The starting design is a 69-residue minibinder that lays its second and third helices against a DUF427 domain-containing protein from Paracoccaceae. Nothing here has been measured: every structure and every effect on binding is a prediction.

Target: MTTITIRPAAGSYTIRAKGAILGETSRAVELLEGGRAPVIYVPREDMAMAFLDPSDRQTTCPHKGVASYYSVATPEGRLQDVVWSYENPKPGAEGIKGYLAFYPDVMVQRV

Starting binder: DLEAIIDFLREKLKEAKTEEDYRDIAAYYFSYSREVFEKFGPNSPEQKQLFAIAKEIARKYKEVKAKSQ

Folding the sequences together gives this model.
């Protein structure tokens, strides 16, 4: 059985796309799942959400539920489906409800 | 000069009416955010001041987008 742990991520984080800061938070959480590397999730209140466009893409995780995706609009073009969120997570993943996580195209850096 | 950059973005935001206006402001923000990051690094007071404007842009853009639907 896969165990999910969600806990506060220590320190502050910047979220950058194409060199520009799109997020800044001291309230990030990290999700740990089955010995995998922690994934940093950022509250959407600390993101400049206007730069994120909702996508039609969805995926399903058996343990977390349905992930919705966002793309990042930049002056050089669109970073397609590089942000995901669990808007209605399964039990055990409630701690990341509505939080955002990122593919490497978006740099999440502890400061 | 950071204060001049912020004043410029706020003036543009006052004038903005269309989604295209907000996209133009967002492009200015991207350019300035890169510059401030290069000069002052992450977690500087300068970076925090500039990012507050990005959140203002986001709030107003949501209002315009909601009305256009």
């Amino acid at each position: 059985m896969t165990t999910i742990t969600i806990r506060p991520a220590a320190g502050s984080y910047t979220i950058r796309a194409k060199g520009a800061i799109l997020g800044e938070t001291s309230r990030a959480v990290e999700l740990l799942e089955g010995g995998r590397a922690p994934v940093i999730y950022v509250p959407r209140e600390d993101m400049a959400m206007a730069f994120l466009d909702p996508s039609d893409r969805q995926t399903t995780c058996p343990h977390k539920g349905v992930a919705s995706y966002y793309s990042v609009a930049t002056p050089e073009g669109r970073l397609q489906d590089v942000v995901w969120s669990y808007e209605n997570p399964k039990p055990g993943a409630e701690g990341i409800k509505g939080y955002l996580a990122f593919y490497p195209d978006v740099m999440v850096q502890r400061v | 000069d950071l204060e001049a950059i912020i004043d410029f973005l706020r003036e543009k935001l006052k004038e903005a009416k269309t989604e295209e206006d907000y996209r133009d402001i967002a492009a200015y923000y991207f350019s300035y955010s890169r510059e401030v990051f290069e000069k002052f690094g992450p977690n500087s007071p300068e970076q925090k001041q500039l990012f507050a404007i990005a959140k203002e842009i986001a709030r107003k853009y949501k209002e315009v987008k909601a009305k256009s639907q």

On helix 2, the binder's Y29 and S33 hydrogen-bond to the backbone of I21, in a target strand. Binder F30 nestles among hydrophobic side chains, and R34 forms a salt bridge with target E76. Helix 3 covers the same strand and reaches target A48 and A50. Both chains have an F51, so I'll specify which is meant. All changes are to the binder, and each mutant is built from, and compared with, the best design so far.

Is S33L/Q47N a stronger binder? S33 touches target A20 and bonds to the I21 backbone, while Q47 touches I21 and bonds to E24. No, it is predicted to be far weaker, with no reliable bound position. Leucine has no hydroxyl and asparagine has a shorter reach, so either change could be responsible.

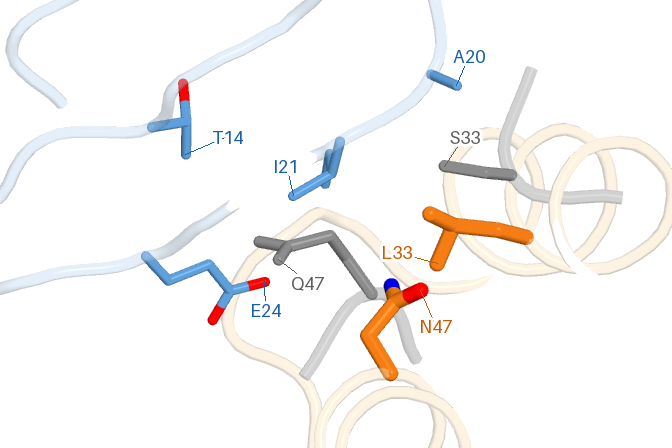
S33L/Q47N beside target T14, A20, I21 and E24, with old side chains gray, new ones orange and target residues blue. Each close-up shows one of several predicted models, with close polar atoms joined by dashes; the description keeps to bonds found in a majority of the models.

Should I prioritize K48H? K48, on helix 3, only grazes target E24. Yes, predicted binding rises, and the change stays. H48 hydrogen-bonds to E24, perhaps because its ring holds a donor in place more steadily than a flexible lysine does.

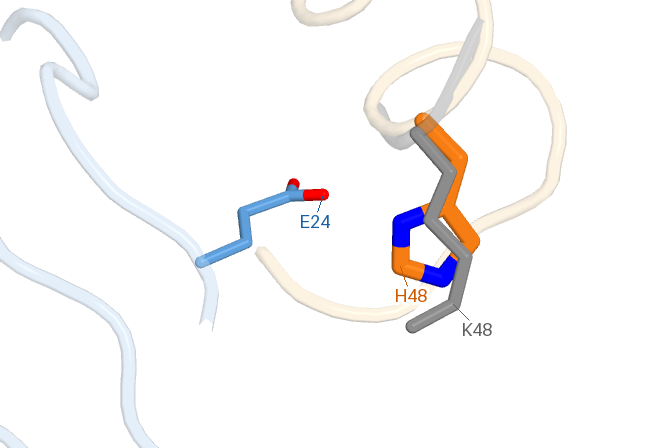
K48H beside target E24.

Does the binder do better with F37M/F51I? F37 rests on target R16 and I21, and binder F51 spans target I21 through E24, plus A48. No, it is predicted to do far worse, without a trustworthy placement. Two aromatic rings go at once, and their contributions can't be separated.

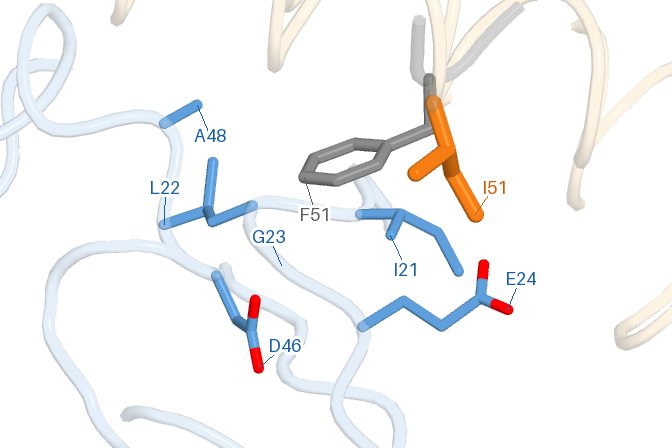
F51I with target I21, L22, G23, E24, D46 and A48.

Does binding get worse or better with A26M? A26, on helix 2, touches only target F51. Far better, by prediction, so it is carried forward. M26 reaches target A50 as well as F51, and its long nonpolar chain probably fills space that alanine leaves empty. Nearby, binder F30 trades target L22 for K18, and R34 picks up A20.

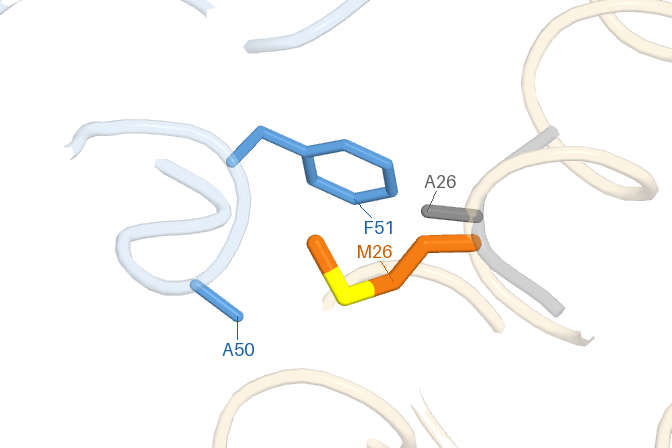
A26M against target A50 and F51.

How does Y32K change binding? Y32 is on helix 2 but has no lasting contact with the target. It leaves predicted binding about as is, and I keep the tyrosine. Lysine doesn't engage the target either, which likely explains the indifference, although binder F30 regains target L22.

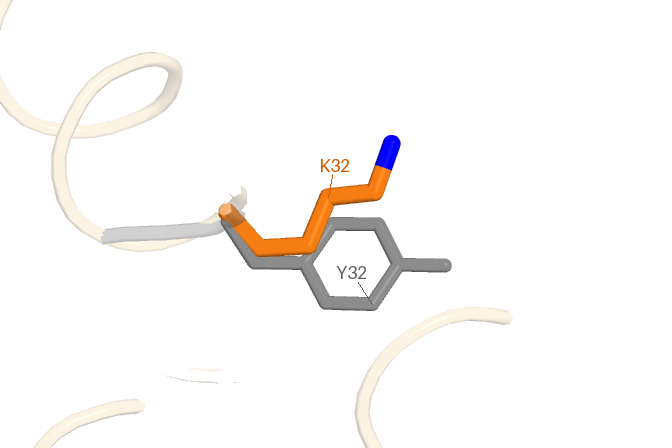
Y32K, with no target residue close enough to draw.

Does F30E/F51Y make the binder less sticky? F30 sits among target A17, K18, A20, F51, T74 and P75, while binder F51 covers target I21 through E24, M47 and A48. Yes, far less sticky in the prediction, which finds no convincing way to dock it. Burying a charge at 30 is probably costly, though tyrosine's added hydroxyl may also fit poorly.

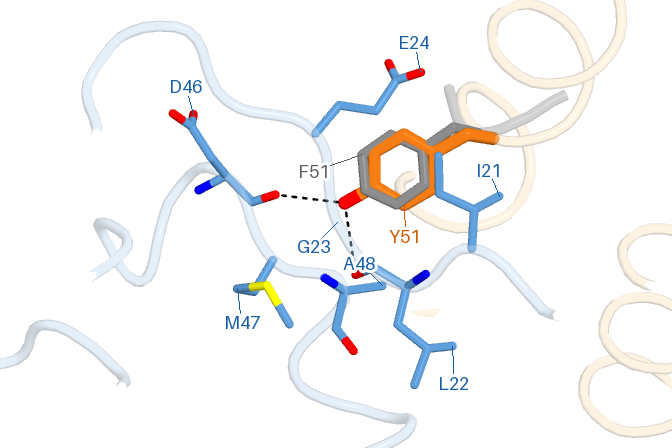
F51Y with target I21 through E24 and D46 through A48.

Is F37W/H48K a stronger binder? F37 contacts target R16 and I21, and H48 bonds to E24. No, it's predicted to be weaker. W37 keeps R16 but loses I21, and K48 touches E24 without the hydrogen bond. Binder R34 and P42 also lose target A20 and V111, respectively. Undoing the helpful histidine plausibly accounts for some of the drop, leaving tryptophan's share uncertain.

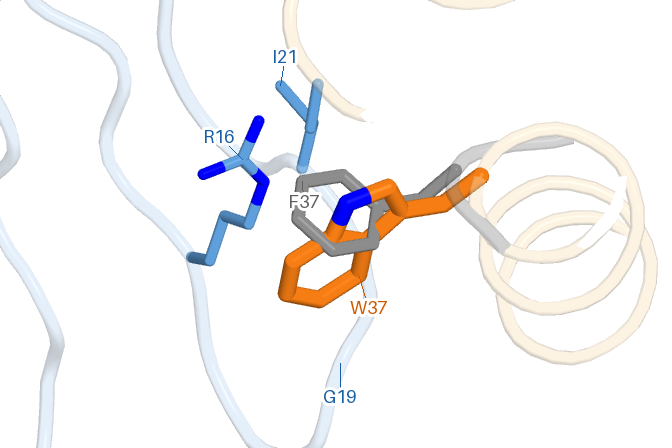
F37W near target R16, G19 and I21.

Is Y29H worth prioritizing? Y29 bonds to the target's I21 backbone and leans on its F51. Not particularly: predicted binding is about unchanged, so tyrosine stays. H29 keeps the contact with target F51 but drops the hydrogen bond, while several neighboring contacts reshuffle. That bond may be dispensable.

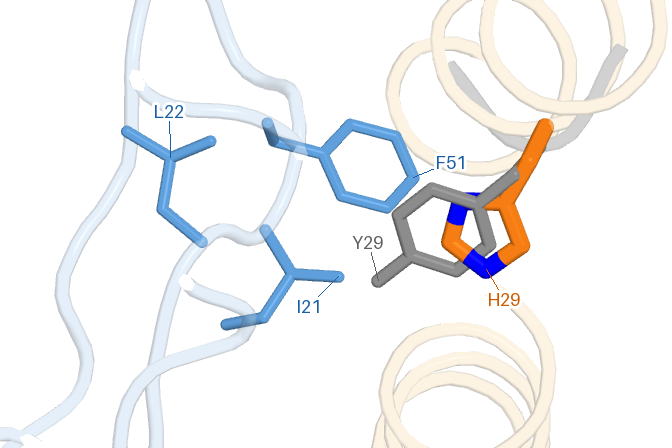
Y29H near target I21, L22 and F51.

Does the binder hold the target better with Q47M/S68N? Q47 now touches just target I21, and S68, near the binder's C-terminus, makes no steady contact. No, the predicted hold is worse. M47 still touches I21 and N68 remains uninvolved, so the contacts don't explain the loss.

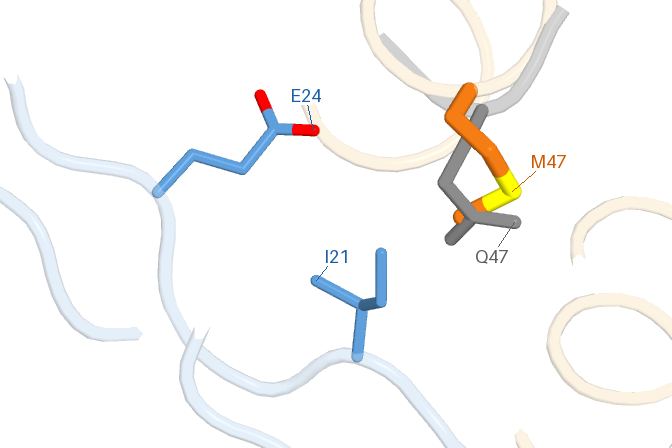
Q47M beside target I21 and E24.

Which way does binding move with A58S/K67A? A58 lies against target A48 and A50, while K67 is clear of the interface. Up, the prediction says, and both changes are kept. S58 retains alanine's contacts and adds hydrogen bonds to the backbone of target M49 and A50, while A67 stays clear. A small hydroxyl meeting exposed backbone is the likely reason, though serine isn't tested alone.

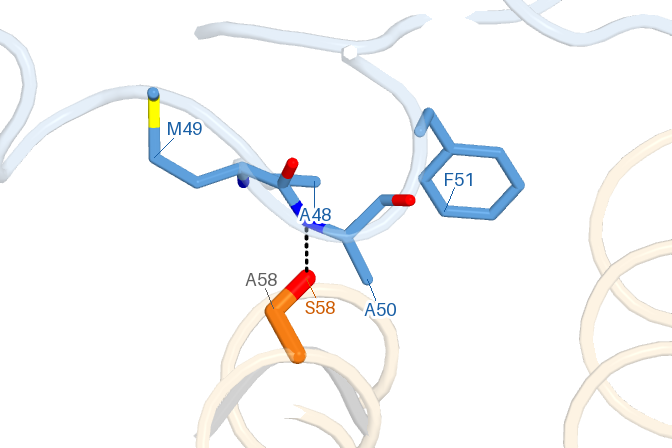
A58S beside target A48, M49, A50 and F51.

What does R23K/F37V do to binding? R23 has no steady partner on the target, and F37 lies on target R16 and I21. It boosts predicted binding, and the pair joins the best design so far. K23 stays uninvolved, and V37 keeps both contacts with less bulk. Binder P42 shifts from target V111 to R16, and binder F51 loses I21. Valine may let this end settle more snugly, but the credit belongs to the pair.

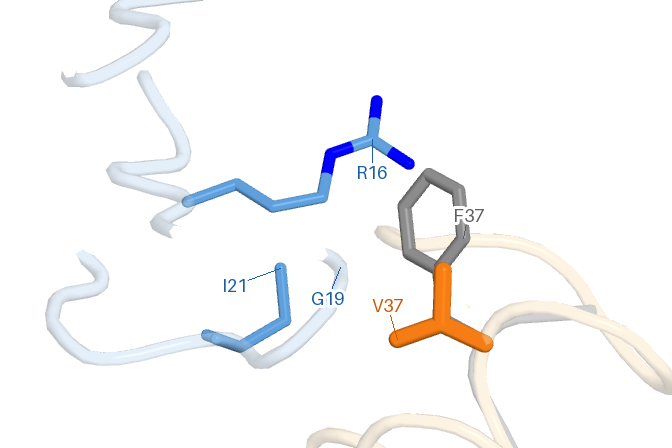
F37V near target R16, G19 and I21.

Is the binder less sticky with Q47L? Q47 rests against target I21. Yes, it's predicted to be far less sticky. L47 still touches I21, binder F51 regains that residue, and P42 loses target R16, which hardly explains so large a drop. Since the mutants with asparagine or methionine here also fare worse, glutamine's length and polar tip may both matter beside target E24.

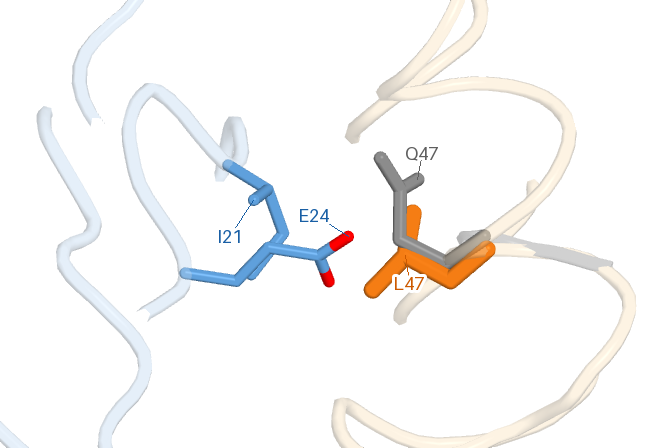
Q47L beside target I21 and E24.

Does A27S/A52R make a stronger binder? Neither alanine, on helices 2 and 3 respectively, has a steady target contact. No, it's predicted to bind about as well, and neither change is kept. S27 just brushes target P75 and R52 finds no partner, probably too little to matter.

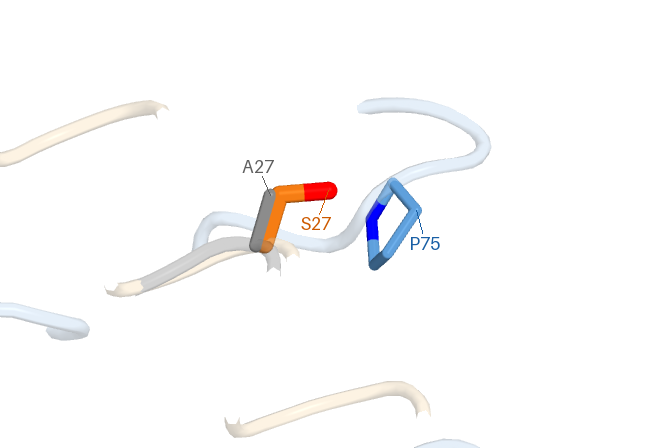
A27S near target P75.

Should M26I/Y29F be a priority? M26 touches target A50 and F51, while Y29 touches target F51 and bonds to the I21 backbone. No, predicted binding falls steeply. Both replacements keep the nonpolar contacts, but the hydrogen bond disappears and binder P42 loses target R16. Because Y29H sheds that bond harmlessly, I suspect isoleucine's shorter, branched shape, though this pair can't establish it.

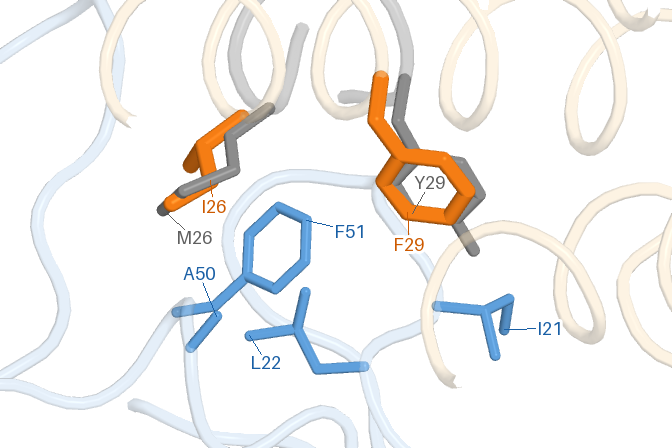
M26I/Y29F with target I21, L22, A50 and F51.

Does A52R alone improve binding? A52 follows the binder's F51 but doesn't engage the target. No, the prediction is about the same, so alanine stays. Arginine makes no lasting contact either, suggesting this position has little say in binding.

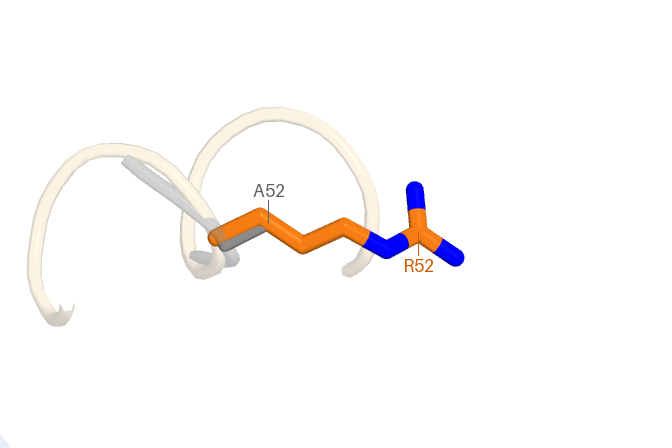
A52R, with no target residue within drawing range.

Is binding worse or better with Y29M? Y29 still has its bond to the target's I21 backbone and its contact with target F51. Neither, by prediction, and the change is set aside. M29 keeps only the F51 contact. Elsewhere, binder K23 gains a bond to the target's A50 backbone and a salt bridge with its D53, R34 reaches P75, and F30 loses L22. Those gains may offset the losses, or the tyrosine's bond may simply count for little.

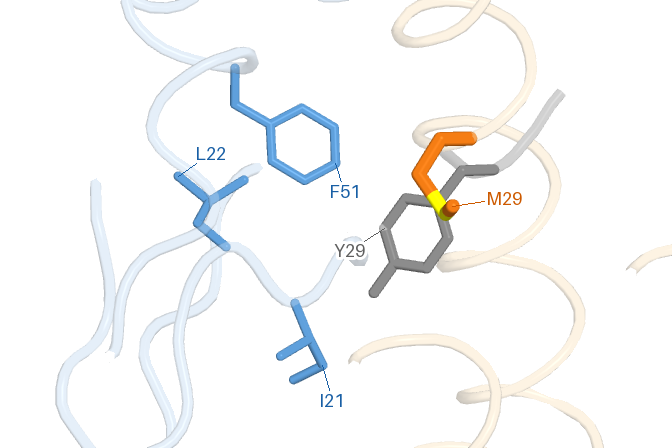
Y29M near target I21, L22 and F51.

What effect does S31I/A52R have? Neither S31, on helix 2, nor A52 has a steady hold on the target. Predicted binding stays about level, and the pair isn't adopted. I31 reaches target P75, binder F30 picks up A17, and R52 again finds nothing. Extra contact at this rim apparently buys little.

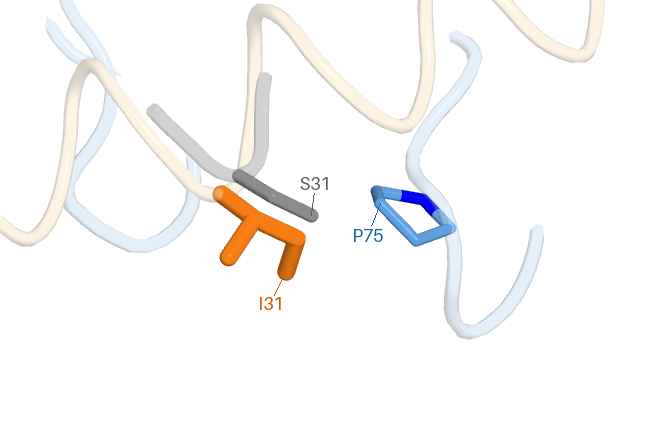
S31I beside target P75.

The best design overall carries R23K/A26M/F37V/K48H/A58S/K67A. Its interface is modelled with confidence, and it is predicted to bind far better than the start.

Final binder: DLEAIIDFLREKLKEAKTEEDYKDIMAYYFSYSREVVEKFGPNSPEQHQLFAIAKEISRKYKEVKAASQ

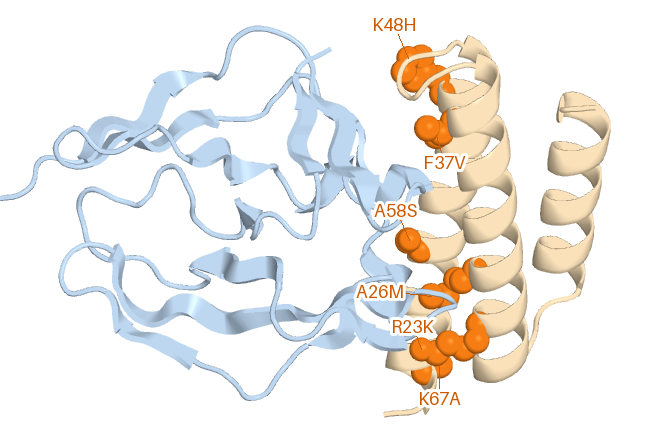
The final complex, with the target pale blue, the binder pale orange and side chains that differ from the start as orange spheres.

So what does this target want? The predictions favor a binder that covers its A20 to E24 strand and the patch around its A50 and F51. The clearest gain comes from a long, flexible hydrophobic side chain, methionine, at binder position 26. The binder's F30 and F51 supply broad aromatic contact, S33 and R34 bond to target backbone, and R34 also pairs with target E76. Around that core, the predictions favor histidine at 48 for target E24 and glutamine at 47 against target I21. Small serine at 58 and compact valine at 37 also look suitable, though each arrives with a second change.

The predictions argue against leucine at 47, and against the pairs that replace the binder's F30, S33, F51 or M26, where individual blame remains uncertain. Position 29 accepts histidine or methionine against target F51, while the changes tried at 27, 31, 32 and 52 make little predicted difference.